A lysine on the target, the large ribosomal subunit protein uL30m from Saccharomycetales, is the most distinctive residue of this site. It sits beside a glutamate, forming a charged patch at the edge of a largely nonpolar surface. The binder is an 80-residue helical minibinder. All complexes here are computer models, and the binding outcomes drawn from them are predictions, not measurements.

Target sequence: MWYRVTQVRSTIGLPKKLRNTALAMGLKKRGNVVYQKVNAANAGQILTLKELVDVQLVDQALTREEERLLRRNPKGYSVEASA

Starting binder sequence: SRVRALRERIERTRYRTFAEVEAAGVELRGLAERIGAPRETRAVVSRIVRSIRDSKRRGLSARLIEAHRILLIMMAMVLQ

Computed backbone of the complex, before any changes:
């Protein structure tokens, strides 16, 4: 199980602590996605960044290339009832 | 186990308000204390409850209701 963390707001103009926490997680700019393991320390970092990130719980961490391919075709037109 | 049962309930629940997810957080916090979970783990669960209350007071985006639900699920997994 992994946290899929997406940065949804810029850190520009925010306190150094918030910016440094985001950078430590690998979040450099809006749209960046990182995966972190399930543990208490990582949950604490996500809490610190709660207004800047979106979080999903996922079974598998995707590589950067796999994320790129997924976002290239985010939703098709083919099936509306598809899960 | 009571932690597993709570985790499964949280997993299948769609919370509509911060008050609803807060109640789940308070319940998890109580279980963590009852089972004698490590101090670090209990502290993070308490921080999640405070974050929900802060989000409610400030009228933050409803998106954070789901974010807090996910965090509670993860802490329940840590407690198992």
């Amino acid at each position: 199980m992994w946290y899929r963390v997406t940065q949804v707001r810029s850190t520009i103009g925010l306190p150094k602590k918030l910016r440094n926490t985001a950078l430590a997680m690998g979040l450099k700019k809006r749209g960046n996605v990182v995966y972190q393991k399930v543990n208490a320390a990582n949950a604490g970092q996500i809490l610190t960044l709660k207004e800047l990130v979106d979080v999903q719980l996922v079974d598998q961490a995707l590589t950067r290339e796999e994320e790129r391919l997924l976002r290239r075709n985010p939703k098709g037109y083919s099936v509306e009832a598809s899960a | 186990s009571r932690v597993r049962a709570l985790r499964e309930r949280i997993e299948r629940t769609r919370y509509r308000t911060f008050a609803e997810v807060e109640a789940a957080g308070v319940e998890l916090r109580g279980l963590a204390e009852r089972i004698g979970a490590p101090r670090e783990t209990r502290a993070v669960v308490s921080r999640i409850v405070r974050s929900i209350r802060d989000s409610k007071r400030r009228g933050l985006s409803a998106r954070l209701i789901e974010a807090h639900r996910i965090l509670l699920i993860m802490m329940a997994m840590v407690l198992q």

Binder helix 3 runs along the target helix bearing L47 and meets the charged pair, K50 and E51. Binder helix 4 covers the target's A43, I46 and L47 and reaches neighbouring strands and loops. Every mutation is in the binder, and each mutant is compared with the current lead, initially the starting design.

We begin with L71->F, in helix 4, where leucine rests against the target's A43, I46 and L47. The mutation is predicted to be damaging. Phenylalanine keeps I46 and L47 and reaches K50 and V55, but leaves A43. A flat ring probably fits this patch less well than a branched aliphatic chain.

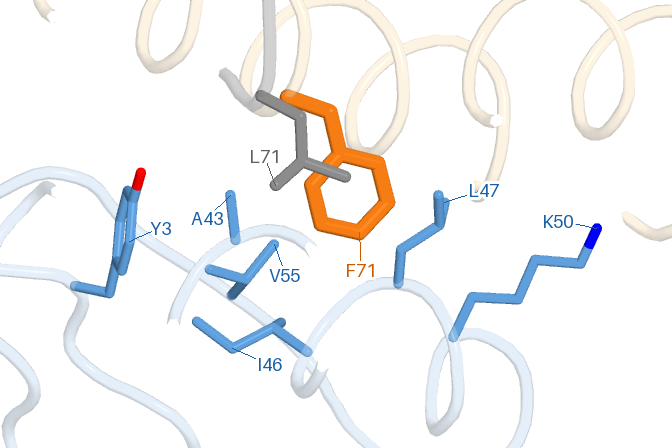
L71->F near target Y3, A43, I46, L47, K50 and V55, with the old side chain gray, the new one orange and target residues blue. The close-ups each come from a single predicted structure, whose polar contacts are dashed; the text follows the consensus of the predictions, so the two can differ.

L71->Y replaces the same leucine and its packing on target A43, I46 and L47. This too is predicted to be damaging. Tyrosine touches I46, L47 and V55 but again misses A43, suggesting that ring shape is the shared problem.

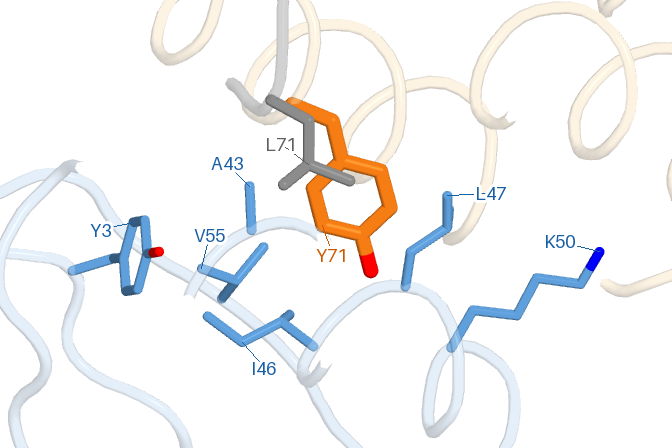
L71->Y beside target A43, I46, L47 and V55.

I48->W + D54->Y alters helix 3, where I48 touches target L47 and D54 forms a salt bridge with target K50. The pair is predicted to be severely damaging. Tryptophan contacts both A43 and L47, but tyrosine finds no stable partner, and the bridge from binder R58 to target E51 also disappears. Lost charge pairing or added bulk could be responsible; the mutations cannot be judged separately.

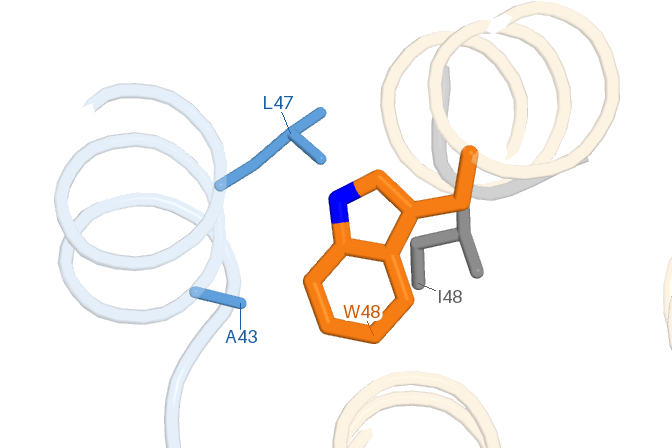
I48->W with target A43 and L47.

S51->T adds a methyl group to a helix 3 serine that hydrogen-bonds with target K50, including through backbone. The predicted effect is very damaging. Threonine leans on L47 and K50 without those bonds, and binder D54 loses its salt bridge. Even a small branch seems to disturb the polar arrangement around the lysine.

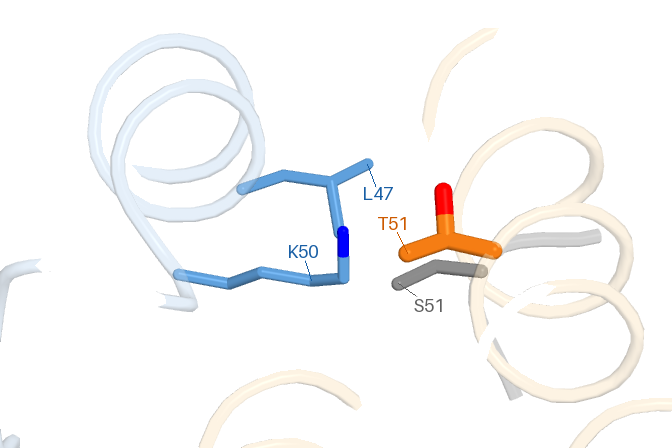
S51->T with target L47 and K50.

D54->S + M74->Q replaces the aspartate paired with target K50 and a helix 4 methionine lying on target Y3 and V38. Together they are predicted to be strongly damaging. Serine makes no lasting contact, while glutamine keeps the packing and hydrogen-bonds to Y3 and the backbone of N39. Those bonds may not repay a lost salt bridge and a partly buried amide, though either mutation could dominate.

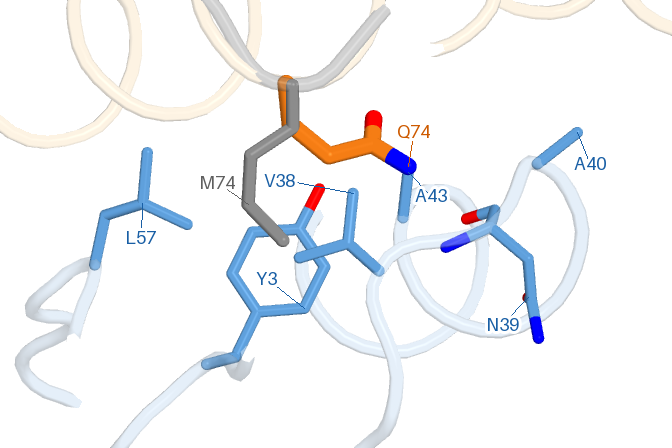
M74->Q among target Y3, V38, N39 and A43.

L71->N puts an amide where leucine meets target A43, I46 and L47. It is predicted to be highly damaging, and the model no longer places the binder reliably. Asparagine is close to leucine in size, so polarity is the likely cause: these nonpolar side chains cannot replace the water it gives up.

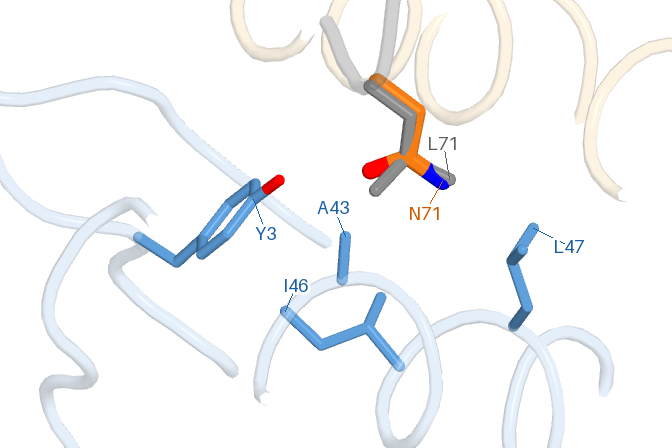
L71->N with target Y3, A43, I46 and L47.

In R63->Q + M74->R, the helix 4 arginine being replaced only grazes target V8 and D54, while the methionine sits on target Y3 and V38. The combination is predicted to be severely damaging. No dependable binding arrangement emerges. A long, charged side chain at 74 may be hard to accommodate, but its effect is not isolated.

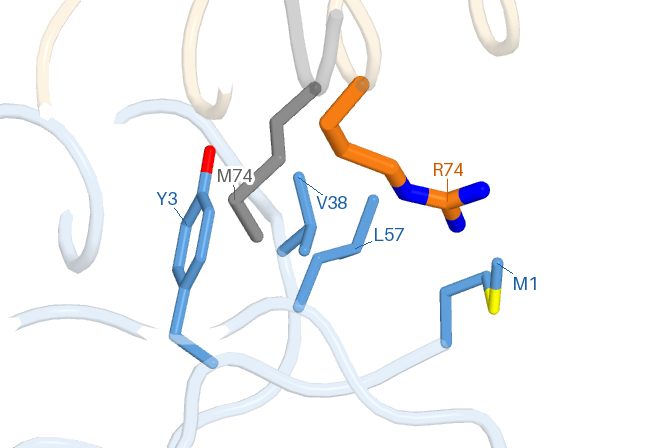
M74->R with target M1, Y3, V38 and L57.

L64->I + A67->R also lies in helix 4, where L64 contacts target K50 and A67 just brushes target V55. This mutant is predicted to be advantageous and becomes the current lead, carrying both mutations forward. Isoleucine touches K50 and E51. Arginine lies along V53 and V55, hydrogen-bonds to the backbones of K50 and V53, and forms a salt bridge with the target's D54. Carbonyls left unpaired at a helix end suit arginine well, and these gains plausibly outweigh the loss of the bridge from the binder's D54 to K50. The credit belongs to the pair.

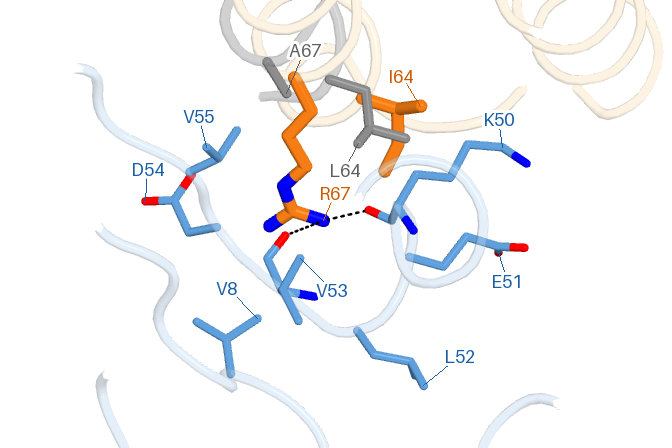
L64->I + A67->R facing target K50, E51, V53, D54 and V55.

R58->N changes a helix 3 arginine that pairs with target E51 while sitting near the like charge of K50. The result is predicted to be very damaging. Asparagine holds no steady contact, and binder S51, L60 and I64 each lose an interaction with the charged patch. The salt bridge apparently matters more than the nearby repulsion.

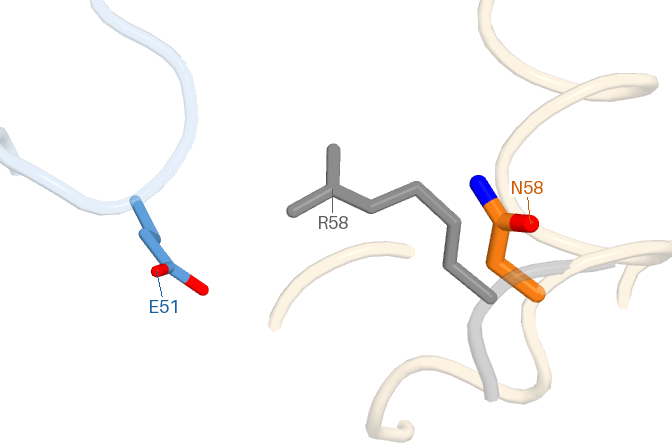
R58->N with target E51.

I64->H replaces the isoleucine resting on target K50 and E51. It is predicted to be strongly damaging. Histidine hardly reaches E51, and binder S51 loses its hydrogen bond to K50. A polar ring is probably a poor partner for the hydrocarbon stems of these charged residues.

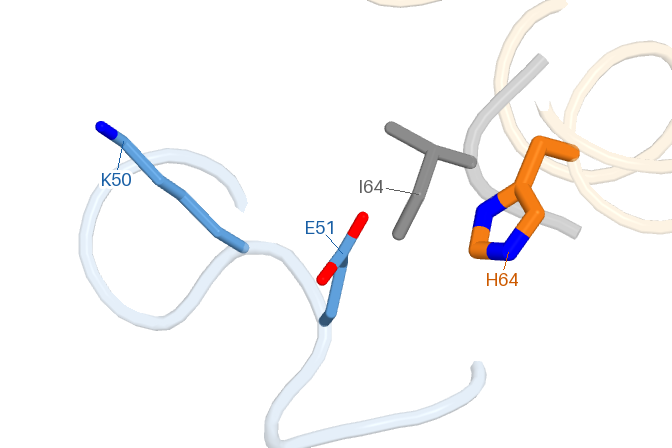
I64->H with target K50 and E51.

S51->N + I64->A changes the serine that touches target L47 and bonds to K50, along with the isoleucine on K50 and E51. The prediction is again severely damaging. The binder has no well-defined placement, perhaps because both supports for the lysine change together; their shares are unknown.

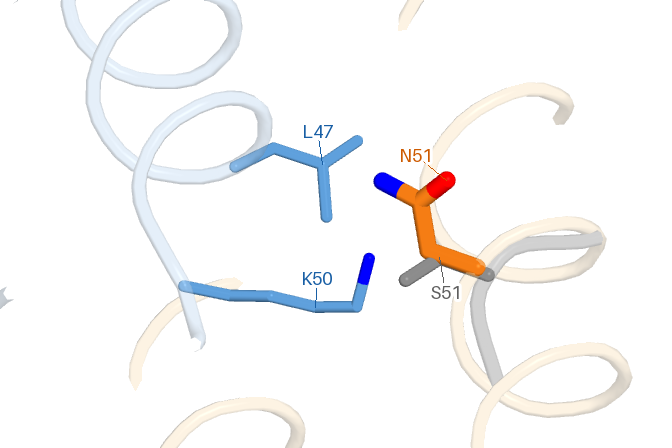
S51->N laid onto the earlier design's pose, with target L47 and K50.

H68->E swaps a helix 4 histidine that leans on target K50 for an acid. It is predicted to be highly damaging. Glutamate forms no lasting contact, and binder R67 loses its packing on target V53. An opposite charge near a lysine evidently does not guarantee a salt bridge, though the contacts hardly explain so large a loss.

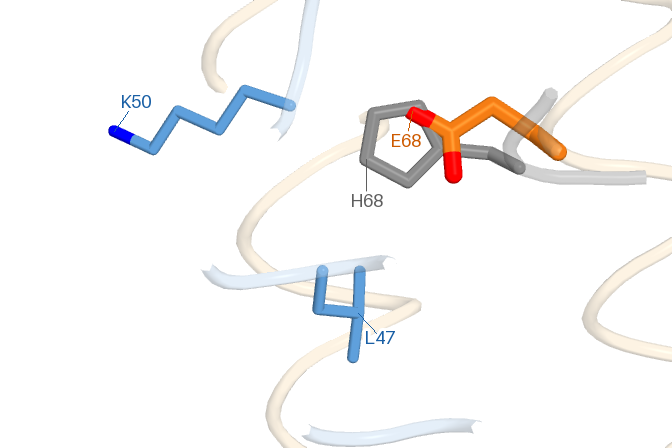
H68->E near target L47 and K50.

S55->R lengthens a helix 3 serine that, in the current lead, only skims target K50. This is predicted to be very damaging. Arginine finds no partner, while binder S51 and I64 lose interactions with K50 and L60 leaves E51. Extra bulk and positive charge beside the lysine probably unsettle the patch.

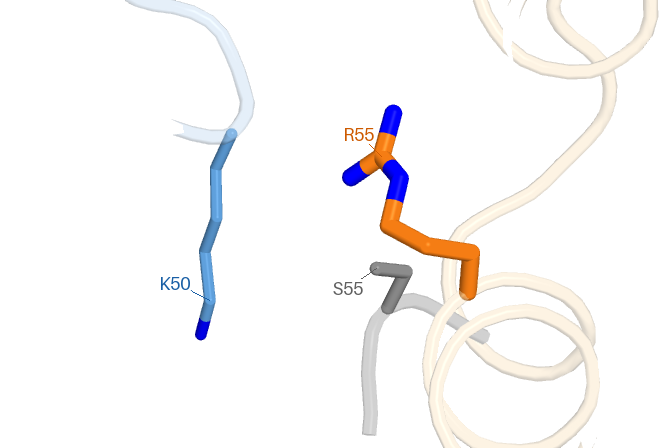
S55->R with target K50.

R63->H replaces an arginine that has no steady target contact in the current lead. The mutation is predicted to be tolerated, with essentially no change, and is not kept. Histidine likewise stays clear of the target, consistent with a peripheral position.

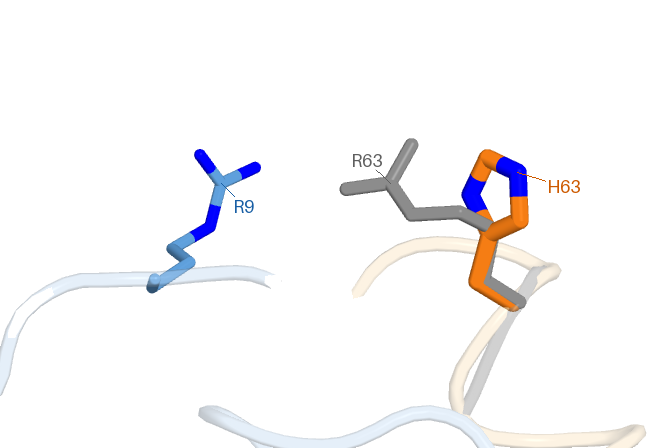
R63->H with target R9.

L71->Y returns, now alongside I64 and R67, with the leucine still on target A43, I46 and L47. Once more it is predicted to be damaging. The binder shifts, tyrosine retains only L47, and binder S51 loses its bond to K50. The ring seems to fit poorly in either background.

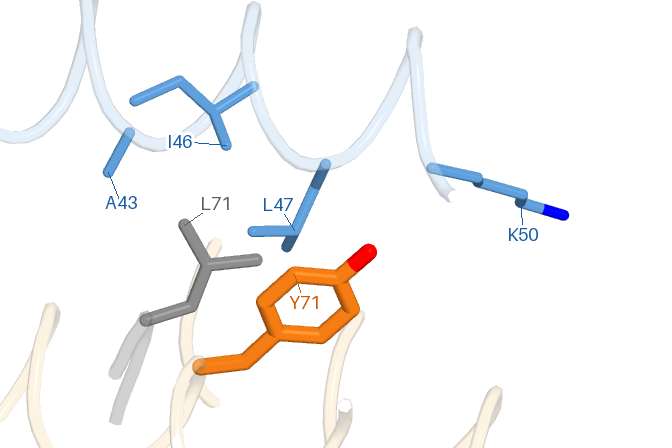
L71->Y with target A43, I46, L47 and K50.

L60->R changes the loop leucine between helices 3 and 4, which touches target E51. It is predicted to be damaging. The new arginine keeps that contact and forms a salt bridge with E51, but binder R58 loses its own. The two arginines probably compete, so one bridge merely displaces another.

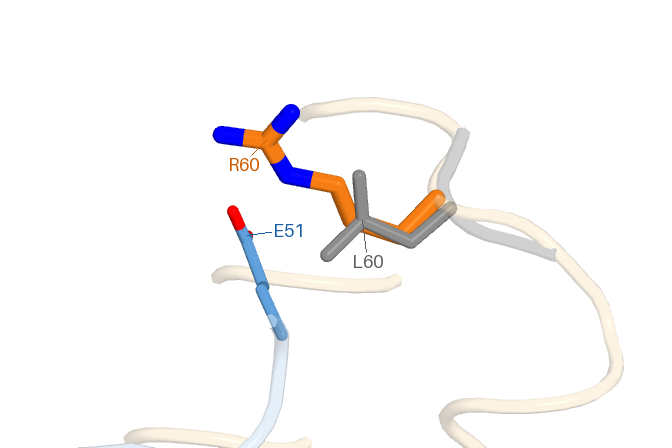
L60->R with target E51.

M74->G removes a side chain that, in the current lead, spreads across target Y3, V38, N39, N42 and A43; the residue also makes a backbone hydrogen bond with Y3. The mutation is predicted to be advantageous, and this mutant becomes the current lead. Glycine only grazes Y3, V38 and L57, yet binder S51, D54 and S55 regain polar interactions with K50. Removing bulk may let the helices settle more favorably, despite glycine's usual cost to helix stability. That would also fit the results with glutamine and arginine here, although neither was tested alone.

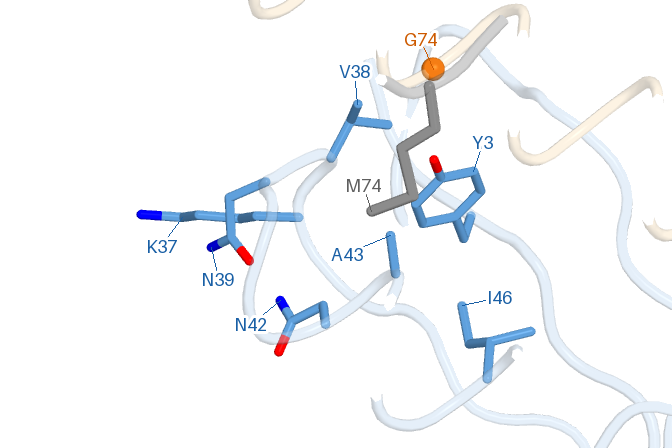
M74->G with target Y3, V38, N39, N42 and A43.

I64->M replaces an isoleucine that now touches target K50. It is predicted to be tolerated, leaving the design about level, so isoleucine stays. Methionine contacts both K50 and E51, while binder S55 loses its bond to K50. Unlike histidine, it seems to preserve the nonpolar cover this position needs.

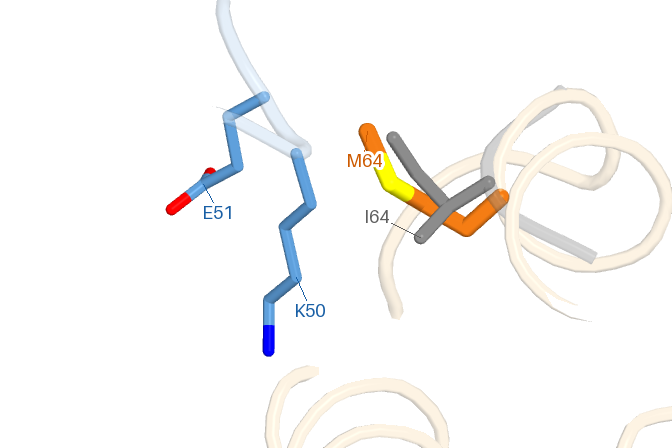
I64->M with target K50 and E51.

The best design overall carries L64->I + A67->R + M74->G. It is predicted to bind far better than the starting design, and its interface is modelled with confidence.

Final binder sequence: SRVRALRERIERTRYRTFAEVEAAGVELRGLAERIGAPRETRAVVSRIVRSIRDSKRRGLSARIIERHRILLIGMAMVLQ

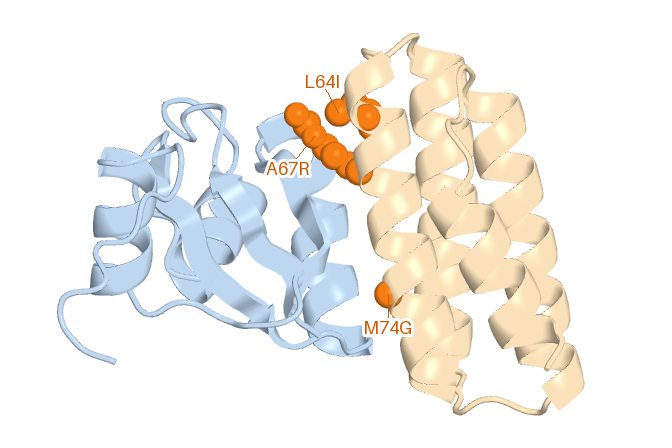
The whole final complex, with the target pale blue, the binder pale orange and side chains that differ from the start as orange spheres.

For this target, the predictions favor a nonpolar core bordered by precisely placed polar groups. Binder position 71 needs an aliphatic side chain against the target's A43, I46 and L47, with leucine preferred to aromatic rings or an amide. Binder I48, I70 and M75 extend that core, while glycine at 74 is favored over methionine.

Around target K50, the predictions favor small serines at binder positions 51 and 55 and isoleucine or methionine at 64. Aspartate at 54 supplies a salt bridge, although it was only changed alongside other mutations. Arginine at 58 pairs with target E51, and arginine at 67, introduced together with I64, engages the target's D54 and the backbone of K50 and V53. Position 63 appears more permissive. The changes to avoid are branching at 51, histidine at 64, glutamate at 68, removal of the arginine at 58, and extra arginines at 55 or 60 that crowd the charged patch.